User: A loop cysteine with arginines around it marks the site on this target, an ArsC/Spx/MgsR family protein from Streptomyces.

The target sequence is MEIWINPACSKCRSALSLLDAEAAQYTVRHYLEEPPTVAERDAVLRRLALEPWDLTRLGEPVAAELGLATWPREAADRTRWIETPAAHPALIQRPVITADDGTAVLGRSPESVRSVLPRHRDTSSAAAEQ

The starting minibinder is RSRRELFEAAFRFAEALRALAGKSSEEVVNVVRQWIDDNEMDLFEPLARALRRALRRARGKSAREVIRDVLRIFARHLGGREEFERLFNQ

Co-folded model of the target and the binder:
């Protein structure tokens, strides 16, 4: 399991705390220091079943500088939405969690983070959450 | 995170929000909600409550009106009224 982390993001810290509480084994990708390649971003988007604009943080100052809010979001625009933000990793929505079976989630809720853990019908440990 | 660091983060966010004045209010609401979620552990309760209330009251408002409400909330809770007003008047 790999997780893309910005330590300054509360959602990233929450996801890590949950994974640790579940005793999950994971590796951390500090994506601001080691930016994902275009190929890695494309692969993750396919695993997420998301469009590139769904993974793009429009609230970042660089999004305004690039005019991303005005870009069309059609199938023909997919490549531009992947390639241009690749130079600006601050635009990446996080955390991205890729499980060992190749599934991926955007770990911004406890439910999404739990969904990549080994499948269990017994949720007794998760019930401690209340 | 110090009050000063939260102010700087909020100001940078406010600058990015101004670029969304031409979008739907729904898109602006989603961006603001995302920012609240990102900073959930660092926001003090009166600020977080005021921001969430503004999002609940956004129905029927334009994107520009929602952005104005958010900037006024930042100014009230974090200071820097002149800085936020300058953004508001662009």
């Amino acid at each position: 399991m790999e997780i893309w982390i910005n330590p300054a993001c509360s959602k990233c810290r929450s996801a890590l705390s949950l994974l640790d509480a579940e005793a999950a084994q994971y590796t951390v990708r500090h994506y601001l220091e080691e930016p994902p390649t275009v190929a890695e971003r494309d692969a993750v988007l396919r695993r997420l079943a998301l469009e590139p604009w769904d993974l793009t943080r429009l609230g970042e100052p660089v999004a305004a500088e690039l005019g991303l809010a005005t870009w069309p979001r059609e199938a023909a625009d997919r490549t531009r939405w992947i390639e241009t933000p690749a130079a600006h990793p601050a635009l990446i929505q996080r955390p991205v969690i890729t499980a060992d079976d190749g599934t991926a989630v955007l770990g911004r809720s406890p439910e999404s983070v739990r969904s990549v853990l080994p499948r269990h019908r017994d949720t007794s440990s998760a019930a401690a959450e209340q | 995170r110090s009050r000063r660091e939260l102010f700087e983060a909020a100001f940078r966010f406010a600058e990015a929000l101004r670029a969304l004045a031409g979008k739907s209010s729904e898109e602006v609401v989603n961006v603001v909600r995302q920012w609240i979620d990102d900073n959930e552990m660092d926001l003090f309760e009166p600020l977080a409550r005021a921001l969430r209330r503004a999002l609940r009251r956004a129905r029927g408002k334009s994107a520009r009106e929602v952005i104005r409400d958010v900037l006024r909330i930042f100014a009230r809770h974090l200071g820097g009224r002149e800085e936020f007003e300058r953004l508001f008047n662009q």

How should I read the results?

Model: The structures and binding effects are all computed estimates that only experiments could confirm. Each round swaps binder residues in the baseline, the best design so far.

User: The first swap is glutamine 34 to arginine, in helix 2. Gln34 hydrogen-bonds to the target's Arg57 and Gln93, with a backbone hydrogen bond to Arg108. Does predicted binding improve?

Model: No, it declines, and no reliable pose emerges. A positive charge is probably unwelcome among the target's arginines.

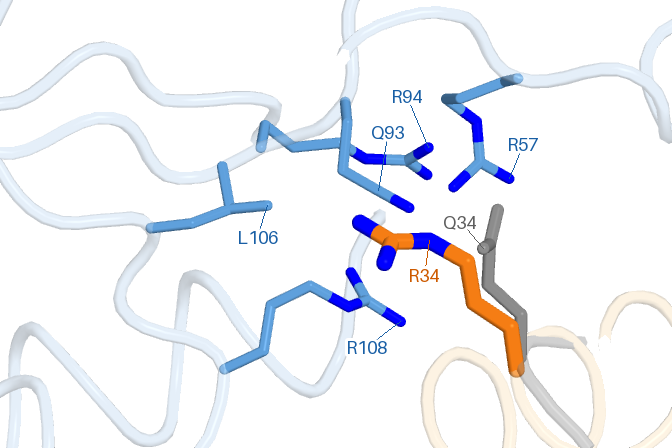
Glutamine 34 to arginine, overlaid on the baseline pose near Arg57, Gln93 and Arg108, with the old side chain gray, the new orange and target residues blue. Each close-up shows one of several predicted models, with close polar atoms joined by dashes; the text goes by what most predictions agree on, which may be fewer bonds.

User: Next come arginine 12 to lysine and aspartate 38 to methionine. Arg12 grazes the target's Pro61, while Asp38 forms backbone hydrogen bonds with Ser10 and salt bridges with Arg57, Arg94 and Arg108. Is predicted binding preserved, improved or reduced?

Model: Reduced, with the binder's placement uncertain. Losing the salt bridges is the likelier cause, though the swaps come together.

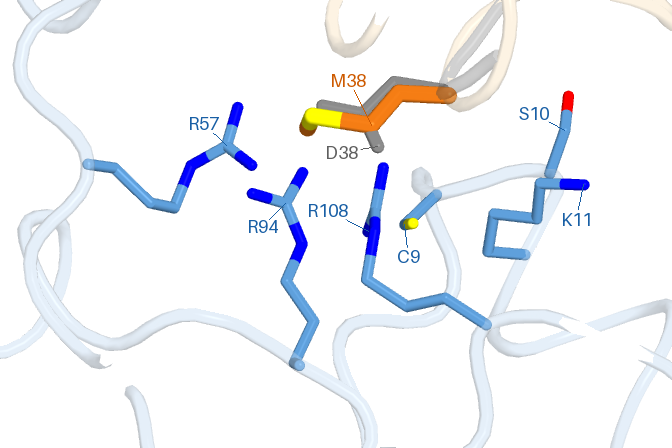
Aspartate 38 to methionine, overlaid near the target's Arg57, Arg94 and Arg108.

User: With glutamine 34 to serine, at the contact with the target's Arg57 and Gln93, would the modelled grip loosen?

Model: Yes, and the pose is unsettled. Serine is polar but probably too short to reach those partners.

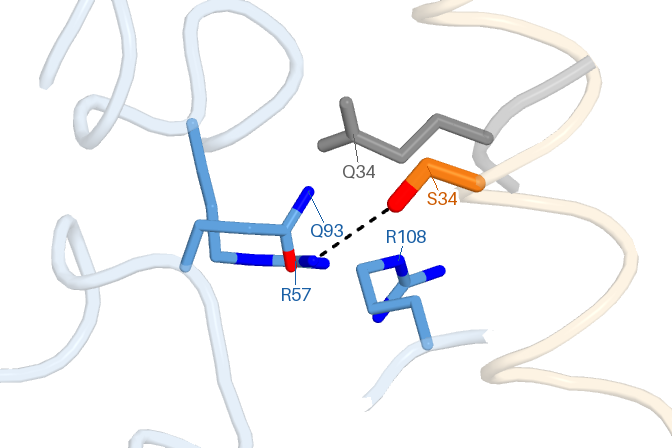
Glutamine 34 to serine, with the target's Arg57, Gln93 and Arg108.

User: Judge glutamine 34 to leucine, at that same polar contact. Does predicted binding drop?

Model: It drops, with no dependable pose. Leucine has similar bulk but no hydrogen-bonding group, suggesting that filling the space is insufficient.

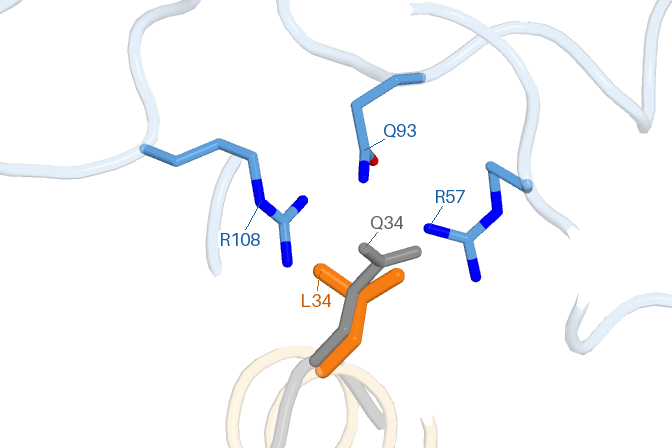
Glutamine 34 to leucine, overlaid near the target's Arg57, Gln93 and Arg108.

User: Take glutamine 34 to tyrosine with asparagine 39 to threonine, where Asn39 brushes the target's Ser10. Does computed binding improve?

Model: No, it declines, and the docking is unclear. The ring may fit poorly where the amide sat, but either swap could be responsible.

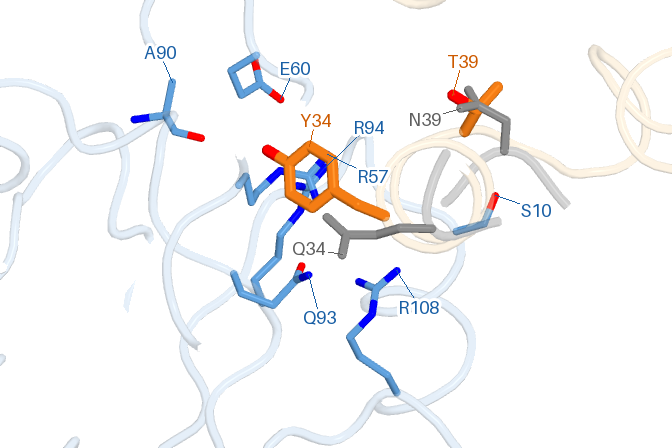
Glutamine 34 to tyrosine and asparagine 39 to threonine, overlaid near the target's Ser10, Arg57 and Gln93.

User: Met41, in helix 2, rests against the target's Ser10 and Ser14, with a backbone hydrogen bond to Ser10. How does predicted binding respond to methionine 41 to glycine?

Model: It is reduced, with no trustworthy pose. Glycine removes the packing side chain and may loosen the helix.

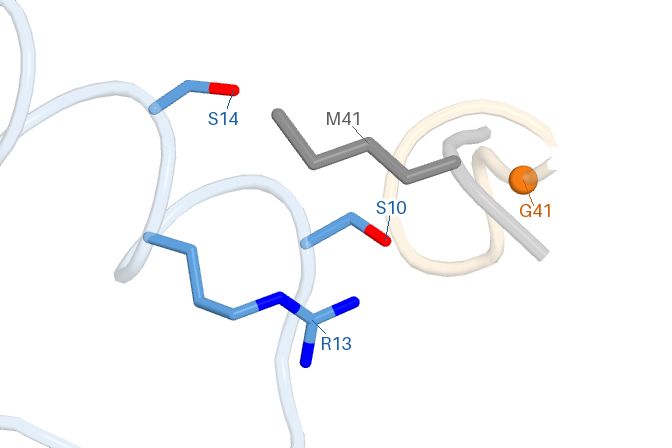
Methionine 41 to glycine, overlaid near the target's Ser10, Arg13 and Ser14.

User: Asp37 lies against the target's Lys11. Would aspartate 37 to tryptophan cost modelled grip?

Model: Yes, it loosens, and the placement is doubtful. The swap removes a negative charge beside lysine and adds bulk, and either could hurt.

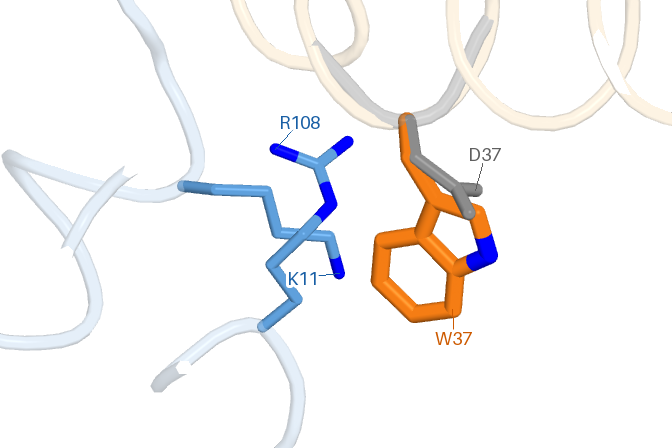
Aspartate 37 to tryptophan, overlaid near the target's Lys11 and Arg108.

User: Judge methionine 41 to tyrosine, against the target's Ser10 and Ser14. Does computed binding drop?

Model: Yes, and no clear pose forms. A rigid ring may be too large here.

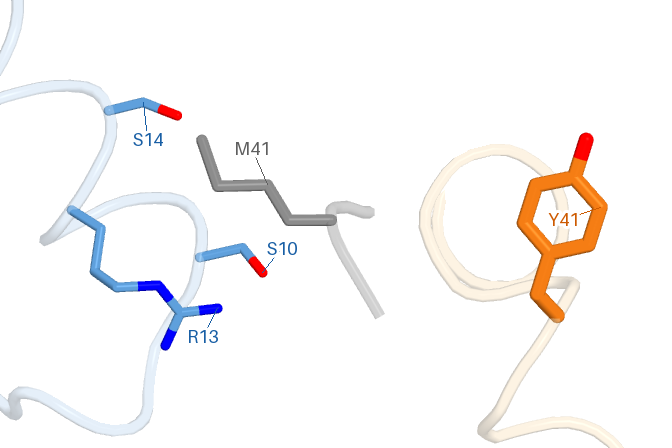
Methionine 41 to tyrosine, overlaid near the target's Ser10, Arg13 and Ser14.

User: Does methionine 41 to leucine, facing the same serines, improve predicted binding?

Model: Yes, and it becomes the baseline. Leu41 keeps the Ser10 contacts and leans on the target's Arg13 instead of Ser14, although Gln34's backbone bond to Arg108 drops out. A compact, helix-friendly hydrophobe seems to fit this surface well.

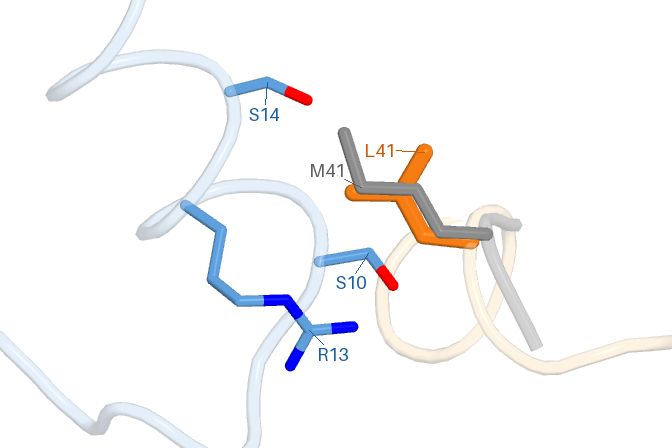
Methionine 41 to leucine, with the target's Ser10, Arg13 and Ser14.

User: Lys23, in a binder loop, touches the target's Ala69 and hydrogen-bonds to its backbone, with Arg73 nearby. After lysine 23 to leucine, is predicted binding preserved, improved or reduced?

Model: Greatly improved, so Leu23 joins the baseline. It gives up the hydrogen bond but still nestles against Ala69. Nonpolar packing and relief from repulsion by Arg73 plausibly outweigh that loss.

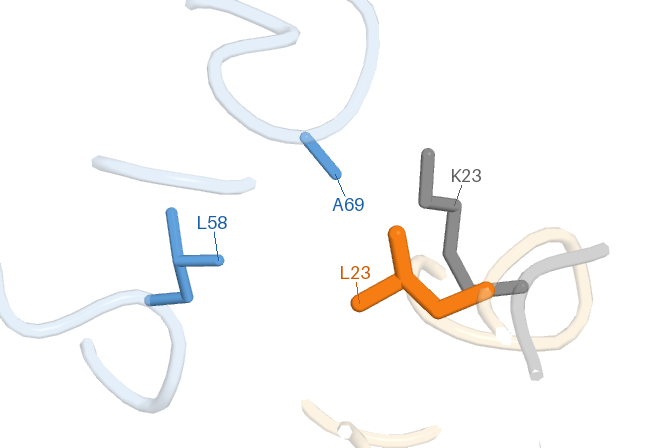
Lysine 23 to leucine, with the target's Leu58 and Ala69.

User: Now pair leucine 23 to glutamine with leucine 41 to glycine. The leucines touch the target's Ala69 and its Ser10 and Arg13, respectively. Would the modelled grip loosen?

Model: Yes. Gln23 touches Ala69 and restores the backbone hydrogen bond, and Asp37 gains one to Ser10, but Gly41 makes no lasting contact. Glycine's earlier result makes it a suspect, leaving glutamine's own effect unknown.

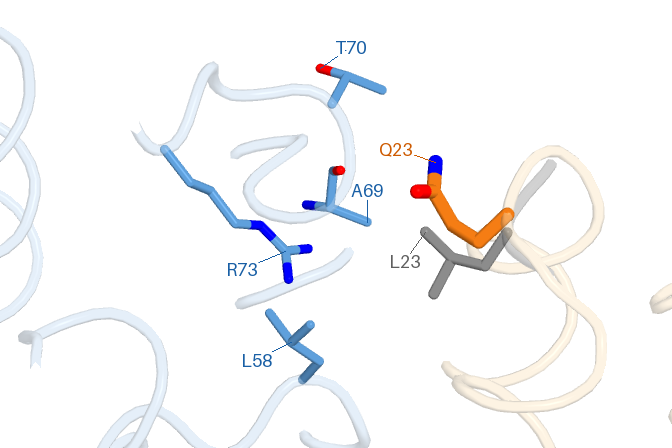
Leucine 23 to glutamine, with the target's Leu58, Ala69 and Arg73.

User: Judge glutamine 34 to arginine on this baseline, where Gln34 bonds to the target's Gln93 and once more to Arg108. Does predicted binding drop?

Model: Yes, sharply. Arg34 only skims those residues and both hydrogen bonds vanish, again suggesting a long, positive side chain is a poor match.

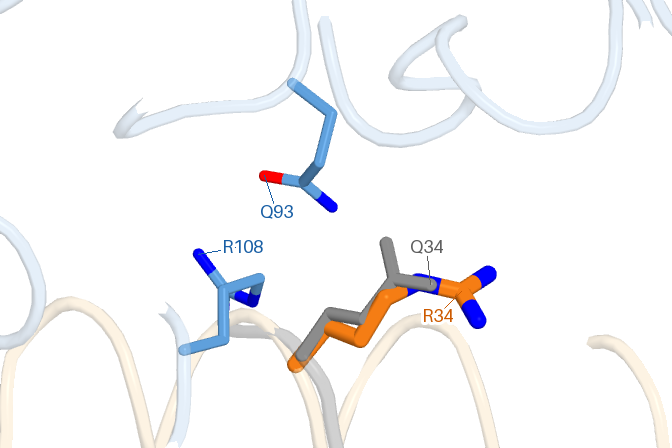
Glutamine 34 to arginine, with the target's Gln93 and Arg108.

User: Ile73, in the binder's helix 4, has no consistent target contact. Does isoleucine 73 to valine improve computed binding?

Model: No, it is about on a par, and the baseline keeps isoleucine. Valine also stays clear of the target, which probably explains the indifference.

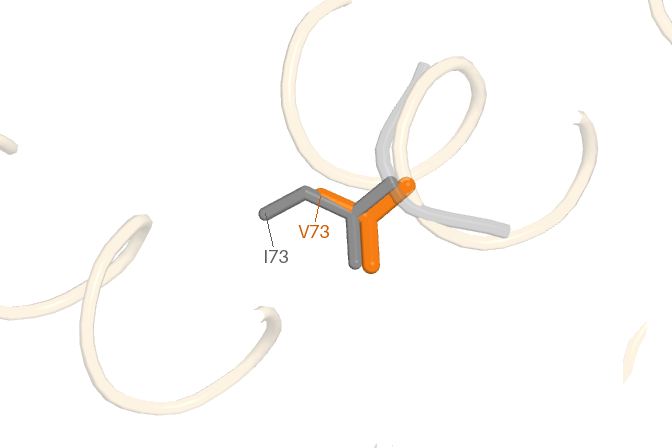
Isoleucine 73 to valine, with no target residue close enough to draw.

User: Consider phenylalanine 11 to leucine with glutamate 15 to valine, in helix 1. Neither old residue steadily touches the target. Is predicted binding preserved, improved or reduced?

Model: Improved, and both enter the baseline. Leu11 stays off the target and Val15 just brushes its Ala64. These contacts don't explain the gain, and neither swap can take sole credit.

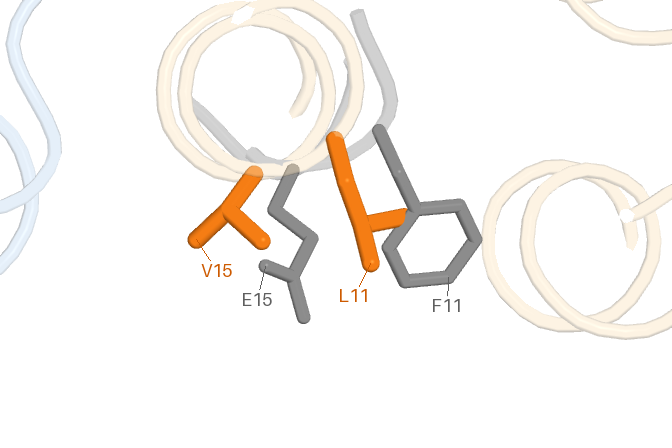
Glutamate 15 to valine and phenylalanine 11 to leucine, with no target residue close enough to draw.

User: Asp38 now touches the target's Cys9, besides bonding to Ser10 and bridging to Arg57, Arg94 and Arg108. Would aspartate 38 to valine lose modelled grip?

Model: Yes, severely, with no credible pose left. This swap isolates position 38, and suggests that the arginine cluster needs the carboxylate's negative charge.

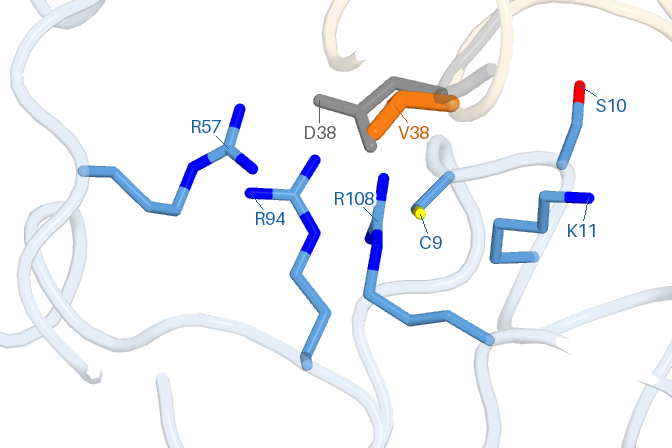
Aspartate 38 to valine, overlaid near the target's Cys9, Arg57, Arg94 and Arg108.

User: Judge leucine 41 to valine, where leucine meets the target's Ser10 and Arg13. Does computed binding drop?

Model: It drops steeply. Val41 hardly reaches either residue, and the binder's Asp42 loses its salt bridge to Arg13. Valine is probably too short, and its branching near the backbone suits helices less well.

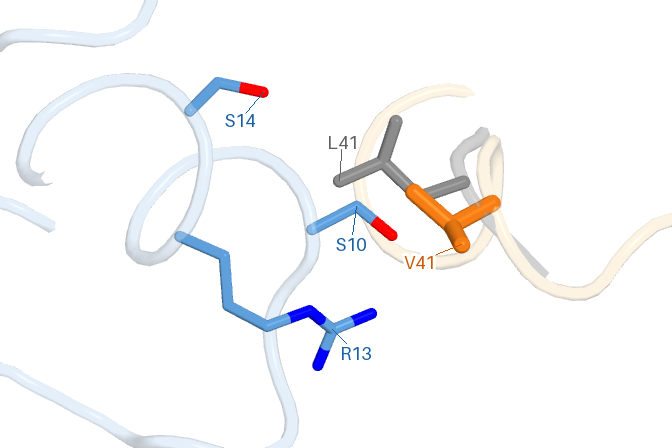
Leucine 41 to valine, with the target's Ser10, Arg13 and Ser14.

User: Ala16, in helix 1, sits against the target's Gly59 and Glu60. Does alanine 16 to aspartate improve predicted binding?

Model: No, it declines heavily, and the pose becomes unreliable. Aspartate likely crowds this close contact and brings negative charge near Glu60.

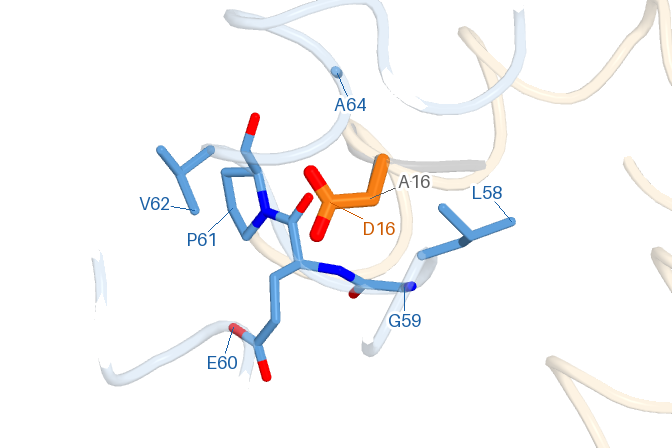
Alanine 16 to aspartate, overlaid near the target's Gly59, Glu60 and Pro61.

User: Which design comes out best?

Model: The one carrying Leu11, Val15, Leu23 and Leu41, with a confidently modelled interface and far better predicted binding than the start.

Its sequence is RSRRELFEAALRFAVALRALAGLSSEEVVNVVRQWIDDNELDLFEPLARALRRALRRARGKSAREVIRDVLRIFARHLGGREEFERLFNQ

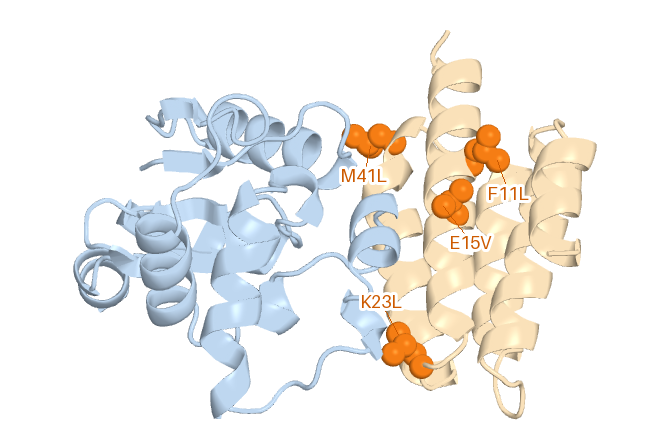
The whole final complex, target pale blue and binder pale orange, with side chains that differ from the start as orange spheres.

User: What does this target want from a binder?

Model: The predictions favor an acidic helix 2, with Asp38 beside the target's Cys9 and Ser10, bridging to Arg57, Arg94 and Arg108. The binder's Asp37 and Glu40 meet Lys11, Asp42 pairs with Arg13, and Glu27 pairs with Arg73, though the last three binder positions are untested. Position 34 prefers glutamine's neutral amide, reaching the target's Gln93.

Elsewhere they favor well-sized nonpolar side chains: leucine at 41 against the target's Ser10 and Arg13, leucine at 23 against Ala69, and a small alanine at 16 against Gly59 and Glu60. The Leu11 and Val15 pair helps for unclear reasons.

They argue against positive charge near the target's arginines, hydrophobic replacements for Asp38, serine or leucine at 34, tryptophan at 37, aspartate at 16, and glycine, valine or tyrosine at 41.